# Refining an antibody against the activator of 2-hydroxyglutaryl-CoA dehydratase

Target, the bacterial activator of 2-hydroxyglutaryl-CoA dehydratase: MHQFLVGLDIGSTTVKAIVVDAATDKTIWQDYQRHETRQPEKVLEFLRRMEADAGIAAGNTRIFVTGSGGGTIAEMIGAKFVQEVHAVPRRREAPS

Starting antibody Fv, numbered sequentially along each chain: VH: EVQLVESGGGLVQPKGSLKLSCAASGFTFSNYWMNWVRQAPGKGLEWVARIKGKANNYVTYYADSVKDRFTISRDDSQSMLYLQMNNLKTEDTAMYYCVRNAIPYWGQGTSVTVSS VL: DIQMTQSPASLSASVGETVTITCRASGNIYRSLAWFQQKQGKSPQLLVYNANNLADGVPSRFSGSGSGTQYSLKINSLQPEDFGSYYCQHNDPESLTFGGGTKLEIK

The predicted pose of the binder on its target:
């Protein structure tokens, strides 16, 4: 059962990340940084920090990735962390 | 709404034992890593021990200064964190804090004095 | 193991002044750094996490900055309630590491 939800948004210049406690809908960790065209390395750095700072793990976390190359990065995360990861298409409008 | 309440401190002789407790409420305890942090009188903060959550198989870590003497444990069904302290030394005298990882919350602490 | 060197150890300042407290890490900590405030007789409270994110309820006169091995906490326009001790903290999966602390006194 997943207790933490992680959103990773890979934009043209930055990686943004958020960790939400699913039971309370509260954000318990967030950050963003320029990736300097090293998106995979920056994502792995963020995941390591989330592990230390928020306690995420494969058994308690569901990860969603949006933005450029999200599918490839989702595969990398899944392989590296043995984790179910979902790449989510980004839309220009926010209908939801 | 997150609350952490430590108890079990007191005066104890060197080489003695003491067990600290921390009652947690206001969050899903089993999902969060927990720490003990101590502060000797007039001194800074010193990390003592960590226990990870259910998803991490409750793995524990200790500062070198307390390794093999202290044991951190938890009871998720009662939302309790524990610190068993054995073979106590005068340098273990401190206020002991229960601290949640993630967005950290601190209890008010329980005082331990190790003196002859 | 990462060591945190915090400076200054003590600092005297007047209400209305701006002060800066620094932490230096022995290696890159990738902005995994928090700042805590501890008032006399109280437990520490979170001010900043991830180097520059203010915790809920923390006044905007507090700000954090830094990257790599160098980090700072800045307090603009000091208020009477800001005096006390400040600690930086680095969080690894296996341990926590605190700076030595800075005692901020009114003068």

All structures and binding effects here are computed estimates that await experimental confirmation.

## 1. VH Y32

How does Y to I at VH position 32 alter recognition of the target? Predicted recognition worsens, so the starting design remains the baseline. In CDR-H1, the tyrosine rests against target F4 and hydrogen-bonds to target D21. The candidate has no reliable pose, perhaps because isoleucine lacks the reach and hydroxyl to do both jobs.

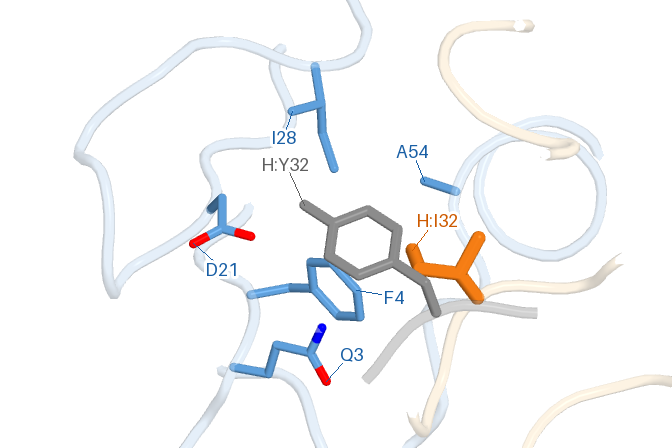
VH Y32I near target F4, D21 and I28, with the old side chain gray, the new one orange and target residues blue. The close-ups each come from a single predicted structure, whose polar contacts are dashed; the text goes by what most predictions agree on, which may be fewer bonds.

## 2. VL Y30

Does Y to R at VL position 30 make binding tighter, looser or the same? Looser, by prediction, and the baseline stays. This CDR-L1 tyrosine lies against target E45, while its backbone hydrogen-bonds to target R49. The candidate cannot be placed with confidence; arginine might pair with E45, but nearby R49 may repel it.

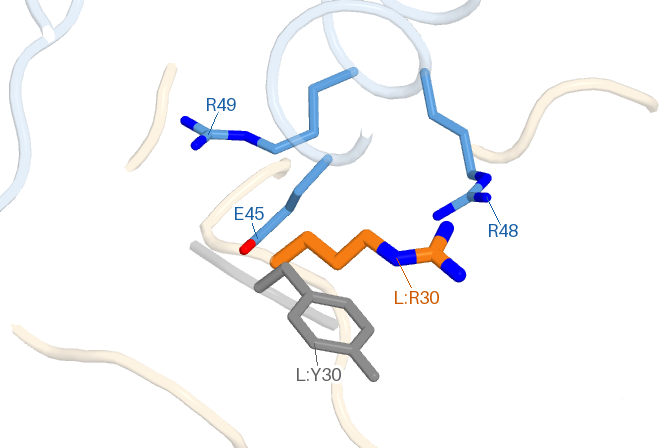
VL Y30R overlaid on the earlier pose, beside target E45, R48 and R49.

## 3. VL N52

Which binds more tightly, the baseline or a candidate with N to R at VL position 52? The candidate is predicted to, and becomes the baseline. The CDR-L2 asparagine made no lasting contact. Arginine forms a salt bridge with target D31, lies against target Y32 and hydrogen-bonds to its backbone. Its length and charge appear to bring this strand within reach.

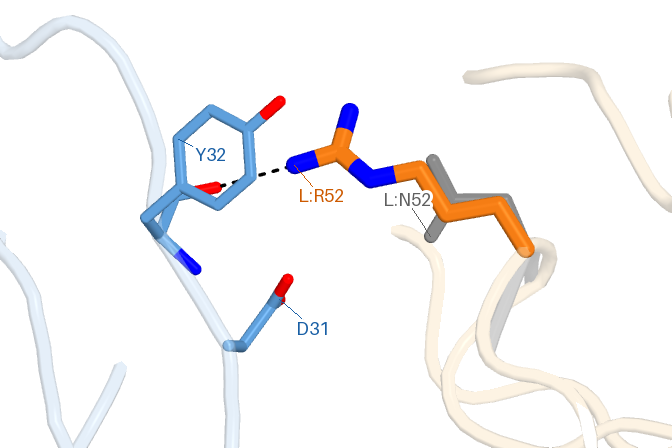
VL N52R with target D31 and Y32.

## 4. VH A102 and VL Y49

Will the target be held less tightly after A to M at VH position 102 and Y to E at VL position 49? Yes, far less in the model, so neither is kept. In CDR-H3, A102 meets target A54 and shares a backbone hydrogen bond with target D53; framework Y49 only grazes target W29 and Q30. No convincing pose emerges. Methionine may crowd the helix, but either replacement could be responsible.

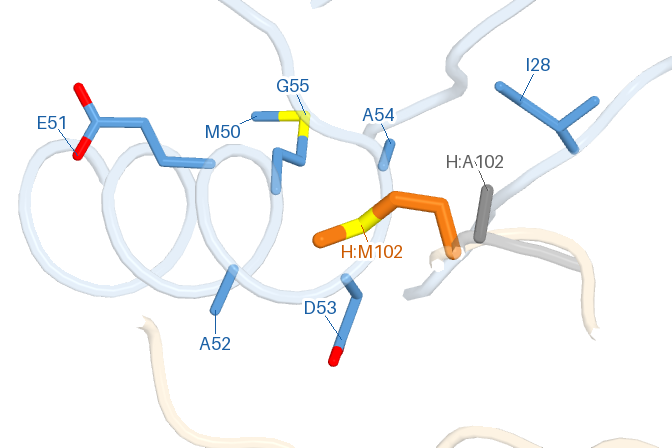
VH A102M overlaid on the earlier pose, near target A52, D53 and A54.

## 5. VL N50

Does N to Y at VL position 50 reduce affinity? Yes, predicted affinity falls sharply, and the baseline stands. This CDR-L2 asparagine nestles against target W29 and D31, hydrogen-bonding to target R49 and the Q30 backbone. The candidate's placement is uncertain. A small amide links strand and helix here, and a bulky ring probably cannot fit between them.

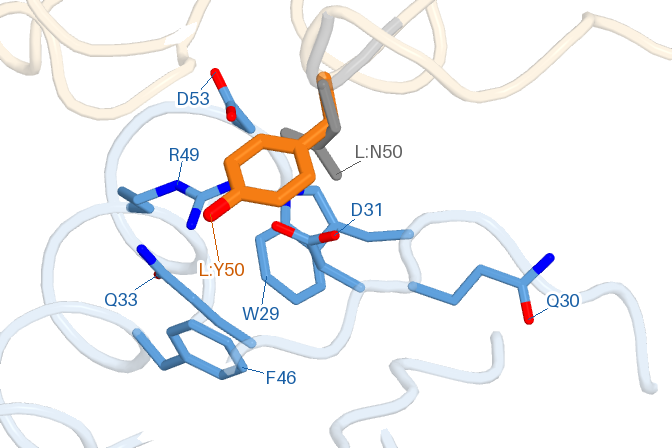
VL N50Y overlaid on the earlier pose, among target W29, Q30, D31 and R49.

## 6. VH I103 and VL R52

What happens to recognition with I to L at VH position 103 and R back to N at VL position 52? It is predicted to stay about the same, so the baseline keeps I103 and R52. Leucine covers target I28 as isoleucine did, while asparagine gives up the links to target D31 and Y32. VH A102 also loses its backbone bond. New contacts from VL Y49 to target Q30 and VL N50 to target W29 may compensate.

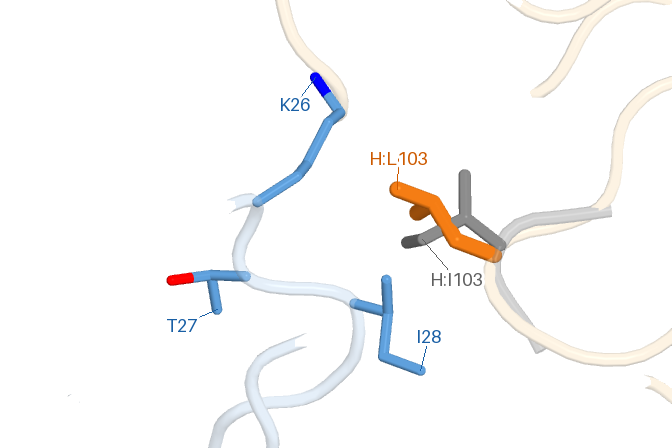
VH I103L beside target K26, T27 and I28.

## 7. VH N56 and I103

Is binding tighter, looser or unchanged with N to Y at VH position 56 and I to Y at VH position 103? Tighter, as computed, and both enter the baseline. In CDR-H2, N56 only skimmed the target's G55–A57 loop; tyrosine lies along it and hydrogen-bonds to the I56 backbone. Y103 still covers target I28, and VL Y49 now engages target W29 and Q30.

Some contacts go, including the VH A102 backbone bond. Broader coverage of the loop may outweigh them, though neither replacement is tested alone.

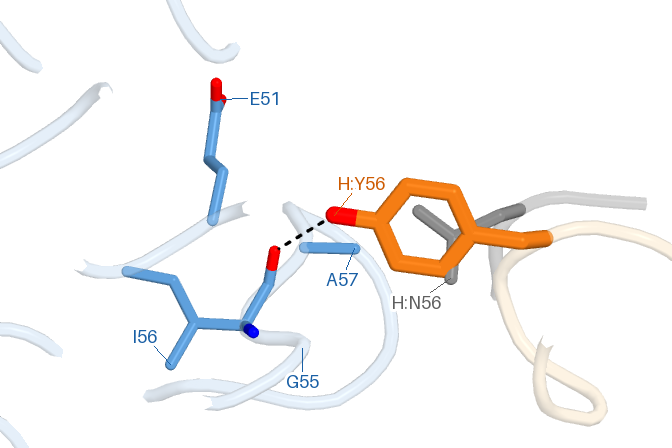
VH N56Y with target G55, I56 and A57.

## 8. VH W33 and VL N50

Which holds the target better, the baseline or a candidate with W to S at VH position 33 and N to K at VL position 50? The baseline, by a wide predicted margin, so it stays. The CDR-H1 tryptophan covers target A52 and G55, while VL N50 hydrogen-bonds to target W29, Q30 and R49. The candidate finds no dependable pose. Serine may leave a gap, or lysine may be too long and repel R49.

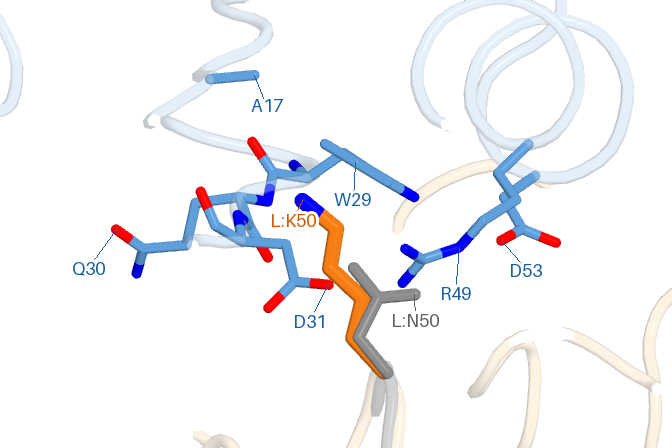
VL N50K overlaid on the earlier pose, near target W29, Q30 and R49.

## 9. VH R100 and N101

Will binding weaken after R to W at VH position 100 and N to E at VH position 101? Yes, greatly, according to the prediction, and both are dropped. In CDR-H3, R100 merely brushes target I28, while N101 hydrogen-bonds to the target A52 backbone. The new pose is unresolved. Glutamate cannot donate that bond and would put negative charge near target D53, although tryptophan might also distort the loop.

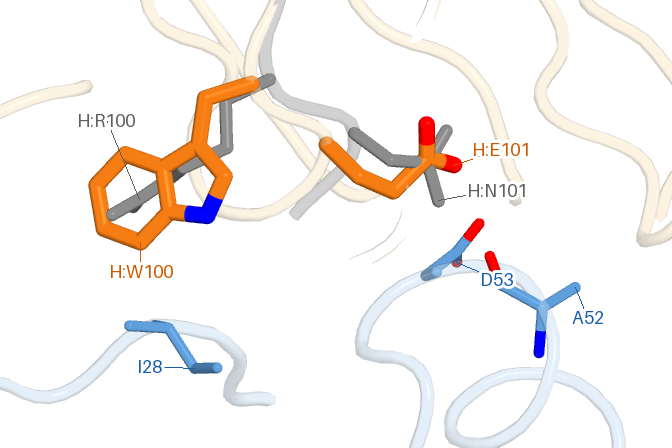
VH R100W and N101E overlaid on the earlier pose, with target I28, A52 and D53.

## 10. VH Y32 and A55

Do Y to H at VH position 32 and A to L at VH position 55 lower affinity? Yes, computed affinity drops steeply, and the baseline holds. VH Y32 touches target F4 and I28 and bonds to D21; CDR-H2 A55 sits against target N60. The candidate has no trustworthy pose. Histidine, like isoleucine, may fall short of D21, or leucine may crowd N60.

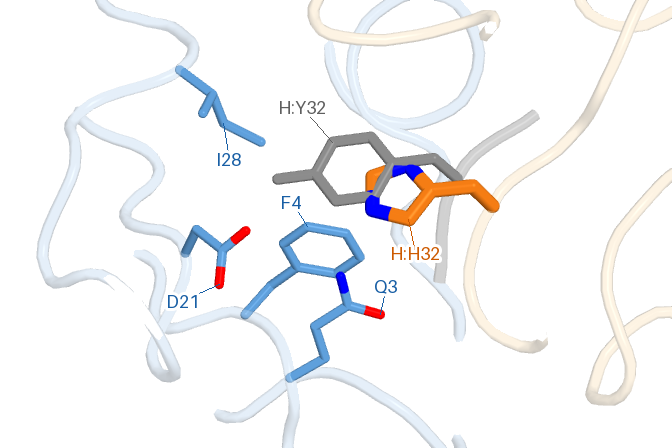
VH Y32H near target F4, D21 and I28.

## 11. VL R31

How does recognition respond to R to N at VL position 31? It is essentially unchanged in the model, and R31 stays. The CDR-L1 arginine forms a salt bridge with target D31 and touches target Q33, but sits near positively charged target R49. Asparagine hardly meets any of them. Lost attraction and relieved repulsion may cancel, helped by new packing from VH W33 and VL N53.

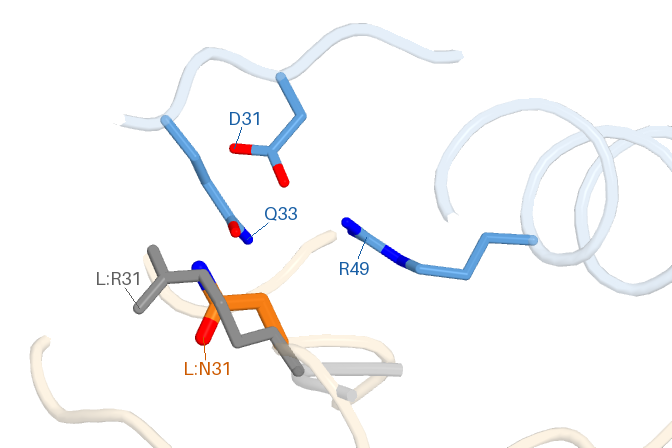
VL R31N with target D31, Q33 and R49.

## 12. VH Y56 and VL Y30

What is the verdict on Y to E at VH position 56 with Y to N at VL position 30? Predicted binding is much looser, and both tyrosines remain. Glutamate loses the close fit on target G55–A57 and the bond to the I56 backbone. VL N30 retains contact with target E45 and the backbone bond to R49. That points toward position 56, without isolating it.

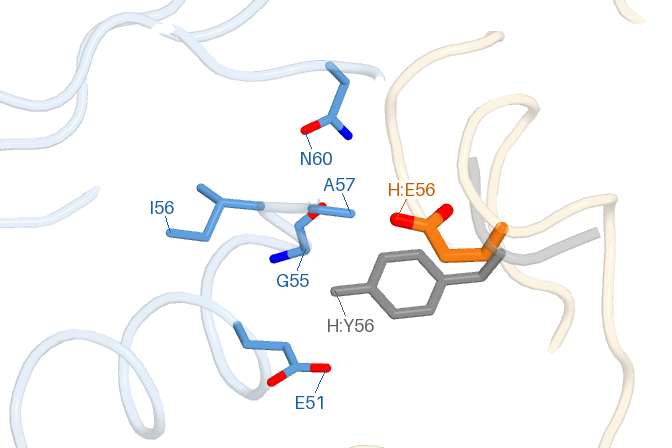
VH Y56E near target G55, I56, A57 and N60.

## 13. VH N31

Which binds more tightly, the baseline or a candidate with N to F at VH position 31? Neither; they are predicted to be about equivalent, so N31 stays. Both side chains rest against target Q3 and F4 from CDR-H1. The ring finds no new partner, suggesting that extra hydrophobic bulk offers little here.

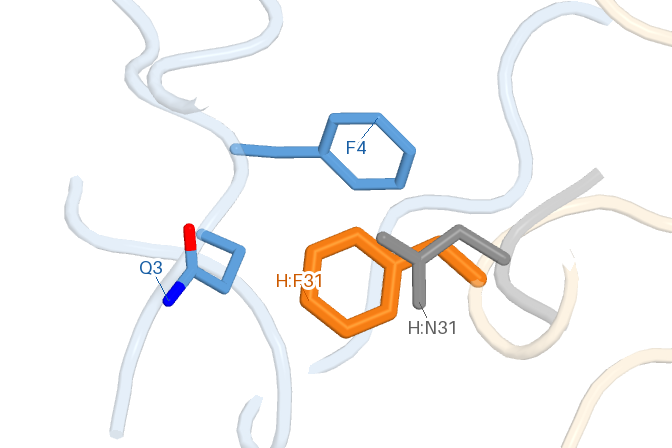
VH N31F beside target Q3 and F4.

## 14. VH W33

Will the target be bound less tightly after W to H at VH position 33? No, modelled binding is tighter, and H33 joins the baseline. Tryptophan lay against target A52 and G55. Histidine keeps the G55 contact and hydrogen-bonds to the target E51 backbone. VH A102 and VL N91 regain bonds to target D53, although VL S32 loses its own. A smaller, polar ring may let the helix end seat more closely.

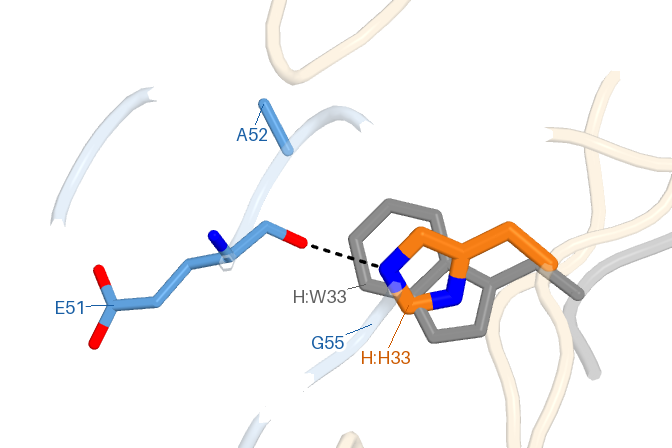
VH W33H with target E51, A52 and G55.

## 15. VL S32 and N91

Do S to N at VL position 32 and N to Q at VL position 91 reduce affinity? Yes, predicted affinity decreases, and neither is adopted. In CDR-L1, N32 bonds to target D53, which serine only approached. In CDR-L3, Q91 keeps its bond to D53 but loses the one to the target A52 backbone. That loss may matter, or the longer side chains may crowd the helix.

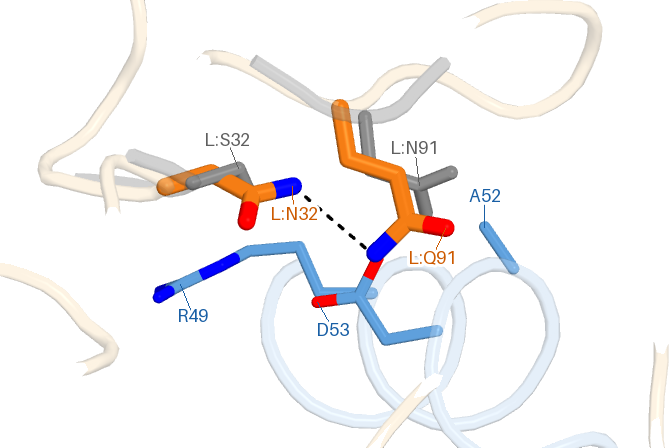
VL S32N and N91Q around target R49, A52 and D53.

## 16. VH A102

How does A to N at VH position 102 change recognition? Predicted recognition becomes far worse, and alanine stays. Asparagine preserves the packing and backbone bond at target D53 and reaches target W29. Elsewhere, VL S32 gains a bond to D53, while VH Y56 slips off target I56 and VL R31 loses a bond to target Q33. These shifts hardly explain so large a drop, but as with methionine, space may be limiting.

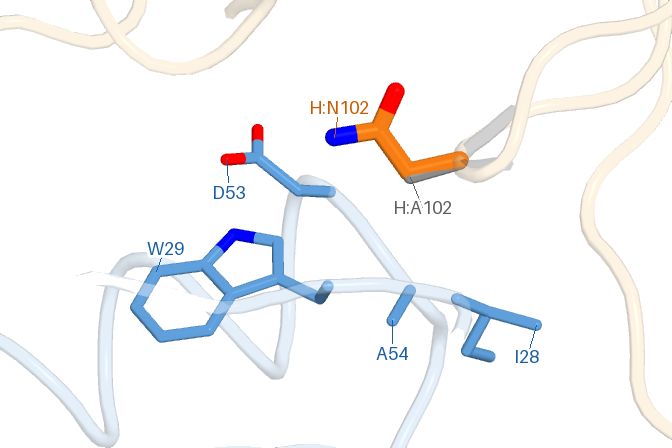
VH A102N among target I28, W29, D53 and A54.

## What this target favors

The best design is candidate 14, carrying VH H33, Y56 and Y103 and VL R52. Its interface is modelled with confidence, and it is predicted to bind far better than the start.

Final sequence: VH: EVQLVESGGGLVQPKGSLKLSCAASGFTFSNYHMNWVRQAPGKGLEWVARIKGKAYNYVTYYADSVKDRFTISRDDSQSMLYLQMNNLKTEDTAMYYCVRNAYPYWGQGTSVTVSS VL: DIQMTQSPASLSASVGETVTITCRASGNIYRSLAWFQQKQGKSPQLLVYNARNLADGVPSRFSGSGSGTQYSLKINSLQPEDFGSYYCQHNDPESLTFGGGTKLEIK

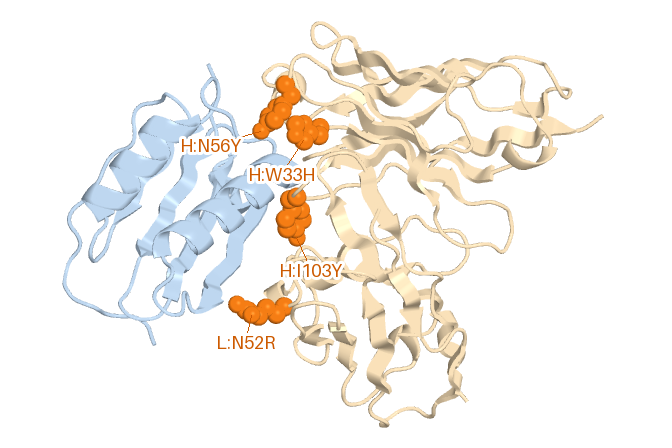
The final complex, with the target pale blue, the binder pale orange and side chains that differ from the start as orange spheres.

At the target's E51–D53 helix end, the predictions favor compact hydrogen-bonding side chains at VH H33, VH N101 and VL N91, with a small alanine at VH 102. They favor tyrosine at VH 56 along the target's G55–A57 loop, and at VH 32 to span target F4 and D21. Target I28 accepts isoleucine, leucine or tyrosine from VH 103.

Along the target's W29–Y32 strand, the predictions favor a small amide at VL 50 and a long, positive arginine at VL 52, supported by VL Y49 and N53. Position 31 in either chain appears more forgiving.

The clearest things to avoid, by these predictions, are extra bulk at VH 102 or VL 50, loss of the VH 32 tyrosine, and arginine at VL 30 near target R49. Glutamate at VH 56, VH 101 or VL 49 also looks unfavorable, though each appears only alongside another replacement.